# Editing a minibinder against a bacterial STAS domain protein

The target was a bacterial STAS domain-containing protein. Its binding site was a mostly helical surface, with a few loop residues, that mixed hydrophobic, polar and charged side chains.

Target sequence: MEINLESNGIKIKGNCVIQELKPLQKTMLDIVESERSSVELDLSGVEAIDTAGVQLLAVCRNNTLEKDKTFRIIAESAVVREALKITGLESMLEDTKNV

Starting minibinder, 86 residues: SEEEEIIDELYNFLKEKGLLPEEGTLPYKTISNYITIHVRFSLHKGKSREEIIEIAKKTLLGMVEEAKKAKNDRDLIERILEQIDN

Folding the sequences together gives this model.
Amino acid sequence: MEINLESNGIKIKGNCVIQELKPLQKTMLDIVESERSSVELDLSGVEAIDTAGVQLLAVCRNNTLEKDKTFRIIAESAVVREALKITGLESMLEDTKNV
Amino acid sequence: SEEEEIIDELYNFLKEKGLLPEEGTLPYKTISNYITIHVRFSLHKGKSREEIIEIAKKTLLGMVEEAKKAKNDRDLIERILEQIDN
């Protein structure tokens, strides 16, 4: 998994699966706890995602919103979009329209 | 539906043991998200009701136990996510 940290954003390439999530988990939680006002995710490079990967996204979003920050998935792969549809979390993709 | 029945059974499992966190709390939200995600992904993969419930019960007990040890929200999230197995 490749993780590229940008201004308020994270770009991810590779697999968001339980065996590879620890670096992403650390990075996302560090950003949520930082002085940054928003968390932006580019998930267009995500090739696979499992239960743990979807759970991490949901937890990050909830924690971000609880701190009065904005959360946005600015781009997603077909694999991520399908996983969010299957799990009923498609609203995570629509949050960009509410801000 | 089978999804709703499995989800209800998992919530009742926690309620009957007095382990379901208070609604609106971070432990509740995290556990609630896990139940929905796990059940939906597992059904999509064609897993049996019995397998879905067996895996979920083990994971949920681990999540509840680890949540009790958490010192703050970040620690809680990290502990709960470590309990997920596929």
């Amino acid at each position: 998994m490749e993780i590229n940290l940008e201004s308020n954003g994270i770009k991810i390439k590779g697999n968001c699966v339980i065996q590879e999530l620890k670096p992403l988990q650390k990075t996302m939680l560090d950003i949520v706890e930082s002085e940054r006002s928003s968390v932006e995710l580019d998930l267009s490079g995500v090739e696979a995602i499992d239960t743990a990967g979807v759970q991490l996204l949901a937890v990050c979003r909830n924690n971000t919103l609880e701190k009065d920050k904005t959360f946005r998935i600015i781009a997603e792969s077909a694999v991520v979009r399908e996983a969010l549809k299957i799990t009923g979390l498609e609203s995570m993709l629509e949050d960009t329209k509410n801000v | 539906s089978e999804e709703e029945e499995i989800i209800d059974e998992l919530y009742n499992f926690l309620k009957e043991k007095g382990l379901l966190p208070e609604e609106g709390t971070l432990p509740y939200k995290t556990i609630s998200n896990y139940i929905t995600i796990h059940v939906r992904f597992s059904l999509h993969k064609g897993k049996s009701r019995e397998e879905i419930i067996e895996i979920a019960k083990k994971t949920l007990l681990g999540m509840v136990e680890e949540a009790k040890k958490a010192k703050n929200d970040r620690d809680l999230i990290e502990r709960i996510l470590e309990q997920i197995d596929n």

The binder met this site mainly through helix 2, helix 4 and its C-terminal tail. All structures and binding changes here were computed, and none was measured at the bench. Each variant was made from the running best and compared with it, and edits always refer to the binder.

## F41M, E78L and L81M

In helix 2, Phe41 lay against target Asp50, Thr51, Val54, Ala83, Ile86 and Thr87. In helix 4, Glu78 touched target Leu29, and Leu81 touched target Gln25 and Gln55. If I had to sum up the prediction for these edits in a word, it'd be better.

Met41 kept target Asp50, Ala83 and Thr87, Leu78 stayed on target Leu29, and Met81 met target Ala52, Gln55 and Leu56. Flexible methionines may have fitted the surface more comfortably, though no edit was tested alone. This became the running best.

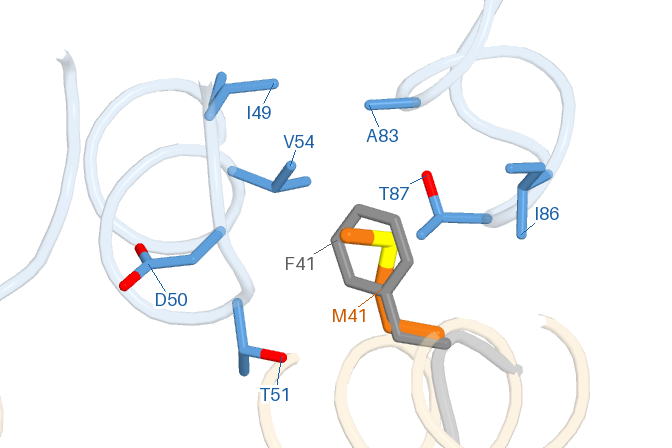
F41M, with the old side chain gray, the new one orange and target residues, including Asp50, Ala83 and Thr87, blue. In every panel, a dashed line is a polar contact in that particular model; the discussion ignores those that don't recur across predictions.

## Y34H, H44M and I77L

Tyr34 touched target Thr51 and had a backbone hydrogen bond to target Gln55. His44 rested on target Ile86, and Ile77 on target Leu29 and Val59. For this variant, we'd expect binding to be far weaker than the running best's.

Met44 and Leu77 kept those partners, while His34 only grazed its own. That made the smaller ring at 34 a suspect, although leucine's shape at 77 could also have mattered.

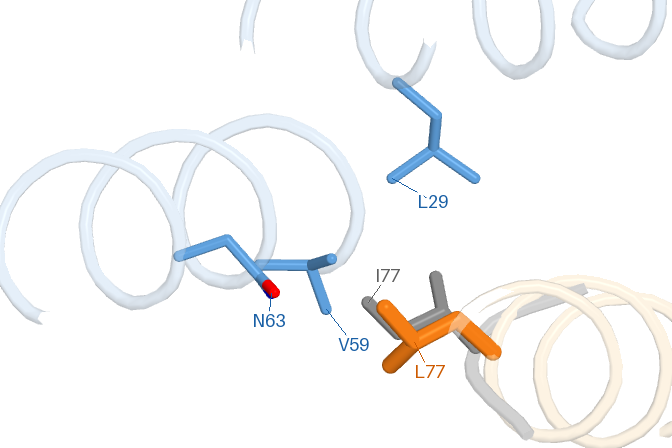
I77L beside target Leu29, Val59 and Asn63.

## R40P, M41G and I77K

Arg40 lay on target Ile86 and Thr87, hydrogen bonding to the latter's backbone. Met41 touched target Asp50, Ala83 and Thr87, and Ile77 touched target Leu29 and Val59. The complex bearing these edits was predicted to be looser than with the running best.

Pro40 kept only target Thr87, and Gly41 made little contact. Lys77 gained a salt bridge to target Glu66 but left target Val59. Adjacent proline and glycine probably destabilized helix 2 as well as removing packing.

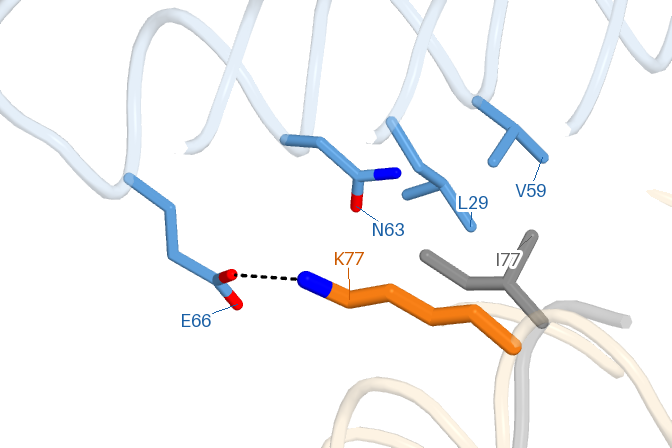
I77K with target Leu29, Val59, Asn63 and Glu66.

## N33E, R74M and E82Q

Asn33 skimmed target Gln55, Ala58 and Asn62. Arg74 rested on target Leu29 and formed salt bridges with target Asp30 and Glu33, while Glu82 paired with target Lys22. Upon these edits, the complex was predicted to form far less readily.

The binder shifted, with Met74 among target Met28, Leu29, Leu56 and Val59. Glu33 paired with target Arg61, and Gln82 touched target Ile18. The lost salt bridges may have helped position helix 4, and the new contacts apparently did not compensate.

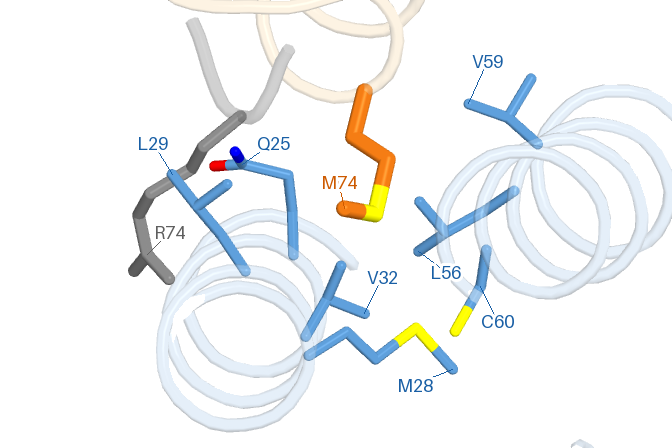
R74M near target Met28, Leu29, Leu56 and Val59, with the old binder laid onto the new pose.

## R74N, M81L and N86Y

Arg74 bridged to target Asp30 and Glu33, Met81 touched target Ala52, Gln55 and Leu56, and the tail's Asn86 hydrogen bonded to target Thr51. A note on this trio: predicted binding went down sharply.

Asn74 merely brushed target Leu29, Leu81 returned to target Gln25 and Gln55, and Tyr86 found no lasting partner. Losing polar bonds in both helix 4 and the tail plausibly contributed.

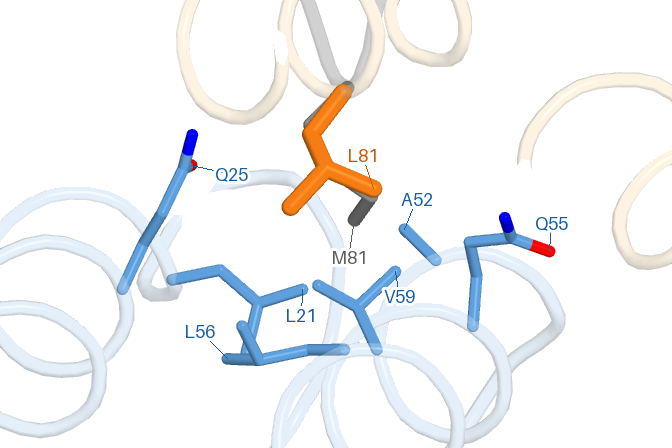
M81L among target Gln25, Ala52, Gln55 and Leu56.

## I37L, M41V and R74Y

Ile37, in helix 2, nestled among target Thr51, Val54, Gln55, Thr87 and Leu89. Met41 touched target Asp50, Ala83 and Thr87, and Arg74 held the target's acidic pair, Asp30 and Glu33. Binding after these edits: greatly reduced, as a prediction.

The binder took a different pose, in which Leu37 and Val41 had no stable contact and Tyr74 lay against target Met28, Leu56 and their neighbors. Altered branching may have spoiled the fit of helix 2, or tyrosine may have drawn helix 4 toward hydrophobic surface.

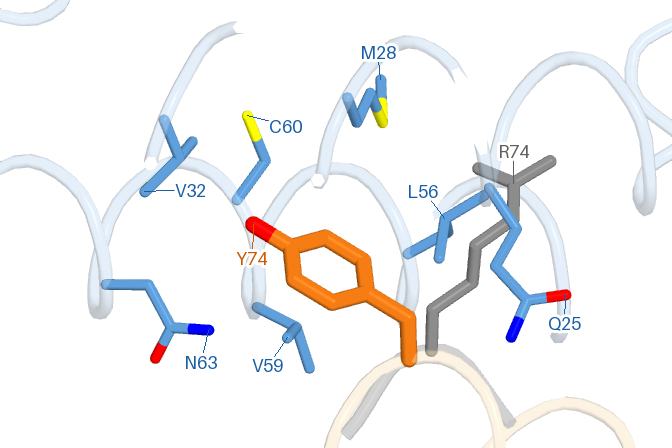
R74Y near target Met28, Leu56, Val59 and Cys60, with the old binder laid onto the new pose.

## V39T and L78E

Val39, in helix 2, had no regular contact with the target, and Leu78 touched target Leu29. In a word, the prediction for this pair was better.

Thr39 also stayed off the target, and the restored Glu78 still touched target Leu29. Elsewhere, binder Thr30, Asn33 and Ile77 gained packing on target Val59, Ala58 and Asn63, respectively. Contacts at the edited positions did not explain the gain, though a subtle resettling might. Both edits were carried forward.

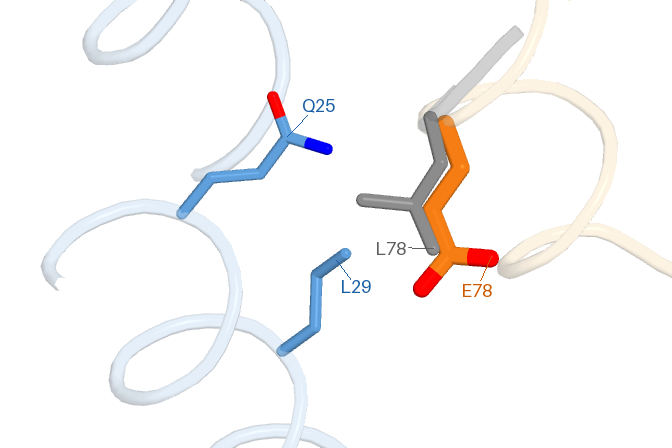
L78E beside target Gln25 and Leu29.

## N33D, H38F and D85P

Asn33 sat on target Ala58, His38 grazed target Thr51, and the tail's Asp85 grazed target Ile18. For this variant, we'd expect stronger binding than the running best's.

Asp33 added a hydrogen bond to target Asn62, Phe38 settled against target Thr51, and binder Tyr34 gained packing on target Gln55. Pro85 still hardly reached the target but may have stiffened the tail. Any of these could have helped, and the variant became the running best.

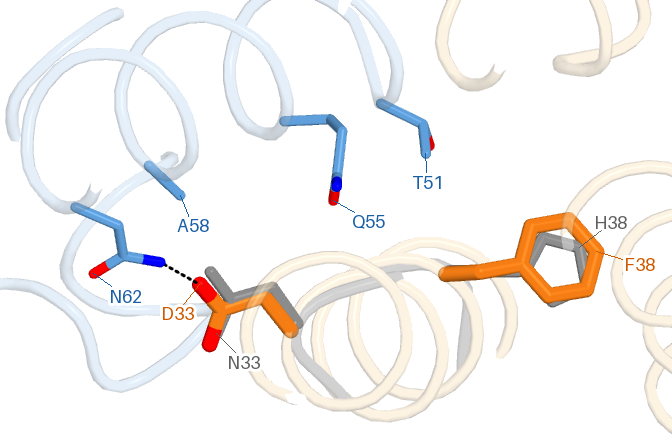
N33D and H38F with target Thr51, Gln55, Ala58 and Asn62.

## G24N, Y34L and I77L

Gly24, in a loop, brushed target Glu66. Tyr34 had packing and a backbone hydrogen bond with target Gln55, and Ile77 touched target Leu29, Val59 and Asn63. The modelled complex was likely looser than with the running best.

Asn24 had no settled partner, Leu34 preserved the tyrosine's contacts, and Leu77 lost target Asn63. Binder Thr30 also lost its hold on target Gln55 and Val59. As with the earlier edits at 34 and 77, altered shapes may have disturbed how the helices sat.

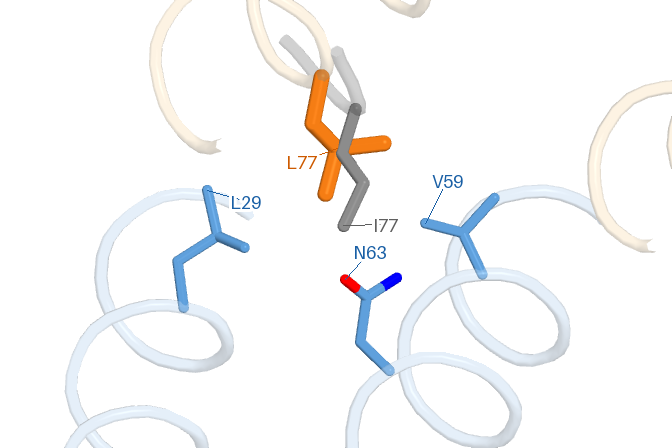
I77L against target Leu29, Val59 and Asn63.

## R40I, H44F and R74M

Arg40 hydrogen bonded to the backbone of target Thr87, His44 touched target Ile86, and Arg74 paired with target Asp30 and Glu33. With these edits, the complex was expected to form much less readily.

Ile40 and Phe44 kept the old packing, and Met74 lay on target Leu29 and Glu33, but the hydrogen bond and salt bridges were gone. Hydrophobic contact alone seemed a poor substitute.

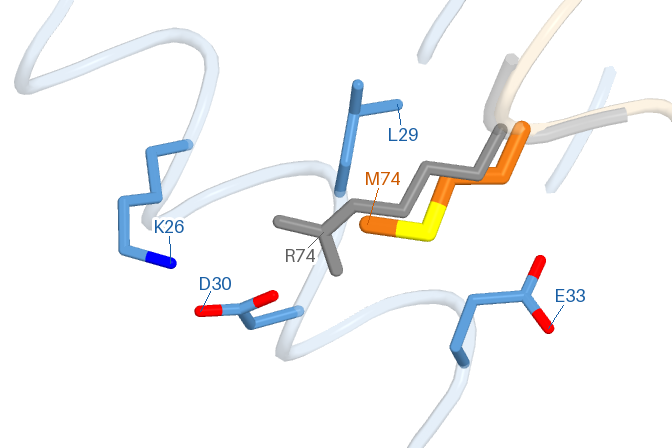
R74M with target Lys26, Leu29, Asp30 and Glu33.

## R74V and E82Y

Both old residues formed salt bridges from helix 4, Arg74 with target Asp30 and Glu33, and Glu82 with target Lys22. The note on this pair: computed binding went down.

Val74 still touched target Glu33, and Tyr82 leaned on target Lys22. Neither could complement its partner's charge, which probably accounted for the decline.

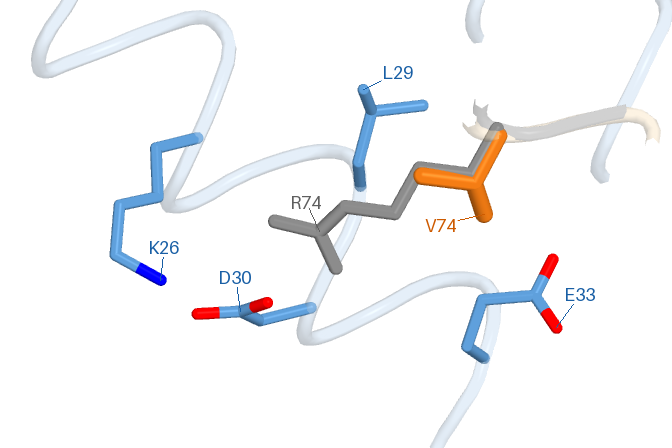
R74V facing target Lys26, Leu29, Asp30 and Glu33.

## I37H and R40N

Ile37 occupied the patch around target Val54, Thr87 and Leu89, while Arg40 covered target Ile86 and Thr87. Predicted binding after these edits: greatly reduced.

No reliable pose emerged, so new contacts could not be read. My guess is that a polar histidine ring suited this largely nonpolar patch poorly, though R40N could have contributed.

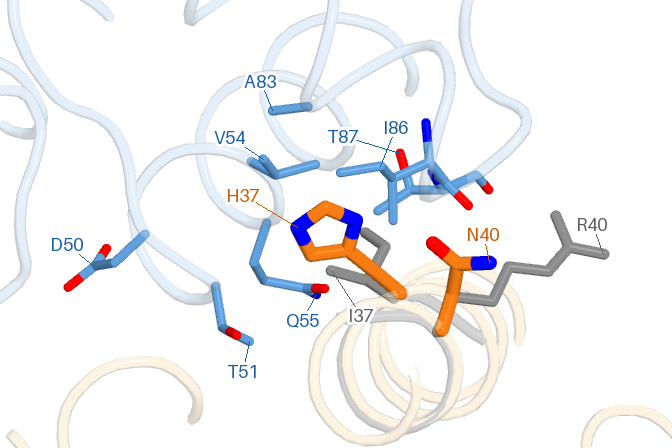
I37H and R40N near target Thr51, Val54, Ile86 and Thr87, with the variant laid onto the earlier design's pose.

## I84N and P85L

In the tail, Ile84 touched target Ile18, Ala52 and Gln55, while Pro85 skimmed target Ile18. My one-word summary of this prediction would be worse.

Asn84 made only glancing contacts. Leu85 reached target Ile18, but binder Asn86 lost it. The tail probably benefited from a hydrophobic anchor at 84 that a leucine next door could not replace.

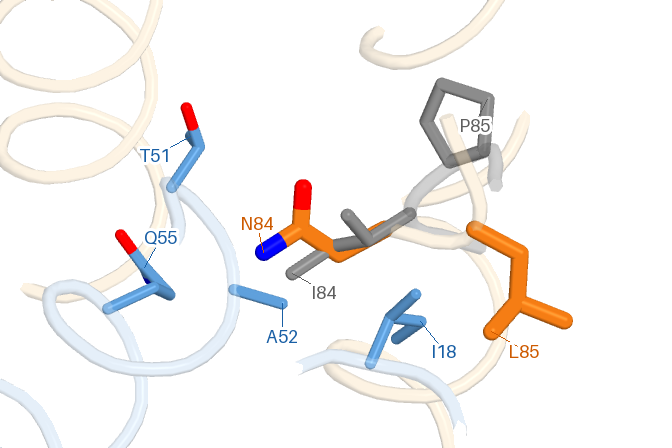
I84N and P85L with target Ile18, Thr51, Ala52 and Gln55.

## R74P and E78R

Arg74 paired with target Asp30 and Glu33, and both it and binder Glu78 touched target Leu29. Here we'd expect binding far weaker than the running best's.

Pro74 scarcely reached target Glu33, Arg78 engaged target Gln25, and binder Ile77 lost target Leu29. Besides removing the salt bridges, proline may have distorted helix 4.

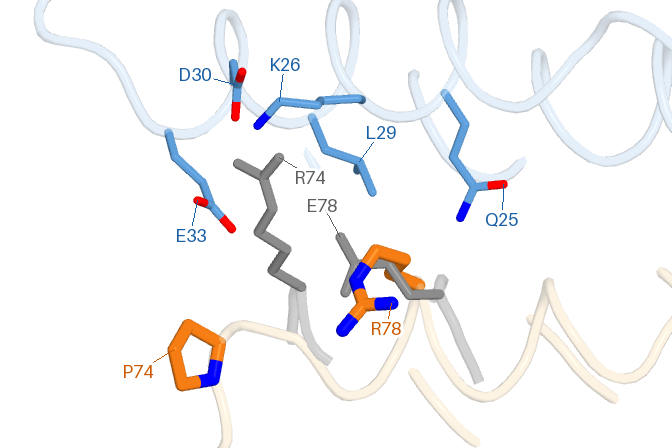
R74P and E78R with target Gln25, Leu29, Asp30 and Glu33.

## F38Y and I77V

Phe38 rested on target Thr51, and Ile77 on target Leu29, Val59 and Asn63. The complex bearing these edits was predicted to be about as tight as with the running best.

Tyr38 kept target Thr51, and Val77 kept target Leu29 and Val59. Preserving an aromatic ring at 38 and a beta-branched side chain at 77 seemed sufficient. The edits were not carried forward.

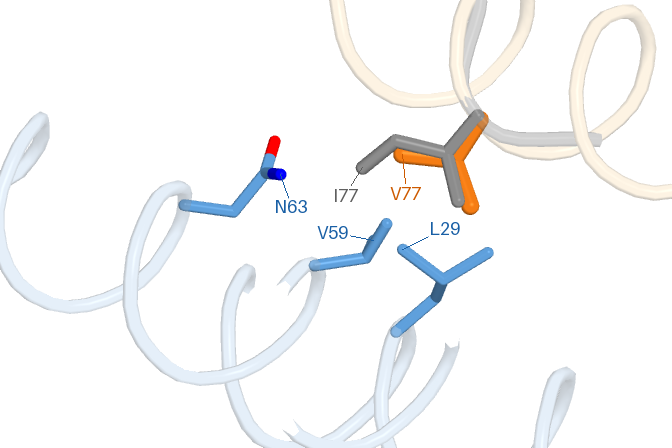
I77V beside target Leu29, Val59 and Asn63.

## R40K and M81P

Arg40 had its packing on target Ile86 and Thr87 and its bond to the latter's backbone. Met81 by now touched target Gln25, Gln55 and Leu56. Upon these edits, the modelled complex formed far less readily.

Lys40 kept the packing without the hydrogen bond, Pro81 lost steady contact, and binder Ile84 left target Ile18. I suspect proline most, since it could both disrupt helix 4 and displace the tail.

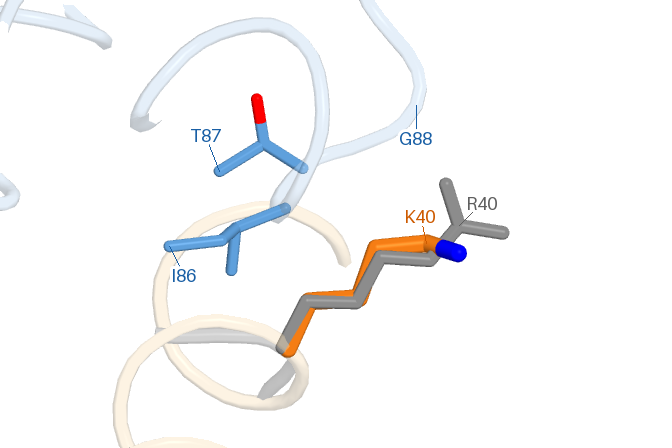
R40K with target Ile86, Thr87 and Gly88.

## L26M, R40Q and R74S

Leu26, in helix 2, touched target Asn62. Arg40 bonded to the backbone of target Thr87, and Arg74 paired with target Asp30 and Glu33. A note on these edits: predicted binding roughly stayed put, and the running best was retained.

Met26 spread across target Asn62, Asn63 and Glu66, Gln40 lay on target Ile86 and Thr87, and Ser74 hydrogen bonded to target Glu33. Neither arginine was therefore indispensable in this combination. Unlike the other replacements at 74, serine kept a polar bond to the acidic patch, which may have sufficed, or Met26 may have offset a loss.

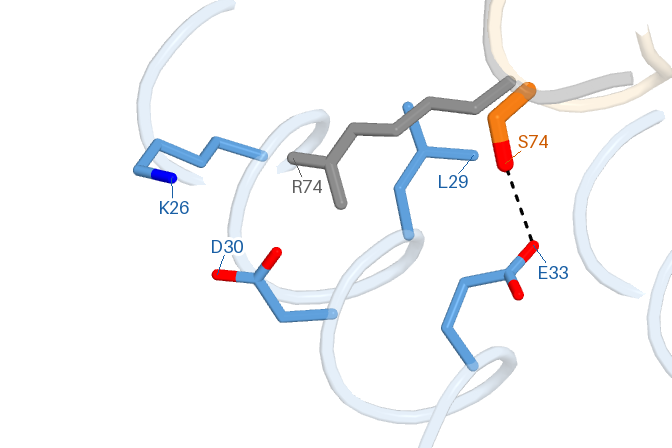
R74S with target Lys26, Leu29, Asp30 and Glu33.

## L26A, H44Q and D73N

Leu26 touched target Asn62, His44 touched target Ile86, and Asp73 in helix 4 grazed target Asn63. Expected binding after these edits: tentatively, about unchanged.

Ala26 lost contact, Gln44 kept target Ile86, and Asn73 hydrogen bonded to target Asn63. These positions may have been tolerant, or gains and losses may have cancelled. The edits were not kept.

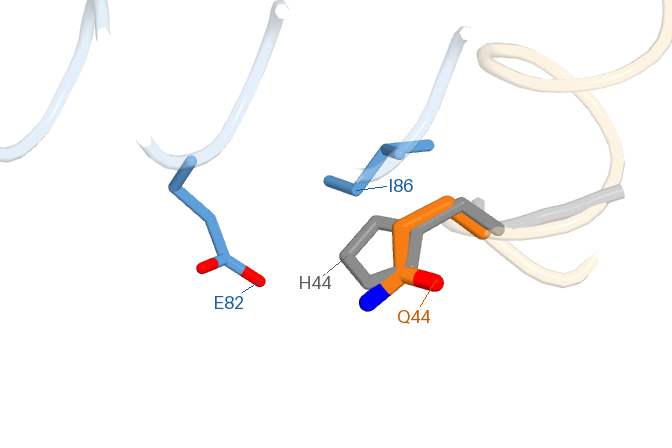
H44Q beside target Glu82 and Ile86.

## The final design and what the target wants

The overall best came from the N33D, H38F and D85P variant, which also carried F41M, L81M and V39T. It was predicted to bind far better than the start, with a confidently modelled interface.

Final sequence: SEEEEIIDELYNFLKEKGLLPEEGTLPYKTISDYITIFTRMSLHKGKSREEIIEIAKKTLLGMVEEAKKAKNDRDLIERIMEQIPN

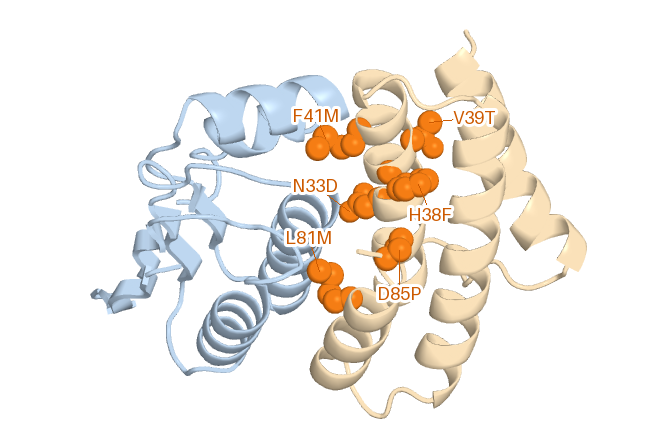
The final complex, with the target pale blue, the binder pale orange and side chains that differ from the start as orange spheres.

Because edits always came in groups, preferences at single positions remain inferences. On helix 2, the predictions favored Ile37 in the patch around target Val54 and Leu89, Tyr34 against target Gln55, an aromatic ring at 38 over target Thr51, and flexible Met41 by target Thr87. A hydrogen bond acceptor at 33 suited target Asn62. Positions 40 and 44 did best with polar side chains long enough to cover target Ile86.

On helix 4, they favored a residue at 74 that bonded to target Glu33, as arginine and serine did, a beta-branched hydrophobe at 77 on target Leu29 and Val59, and Met81 reaching target Leu56. An acid at 82 facing target Lys22 and the tail's hydrophobic Ile84 over target Ile18 and Ala52 completed the interface.

The predictions argued against combinations that put proline or glycine in the contact helices, replaced Tyr34 or Ile37, made 74 hydrophobic or made 84 polar.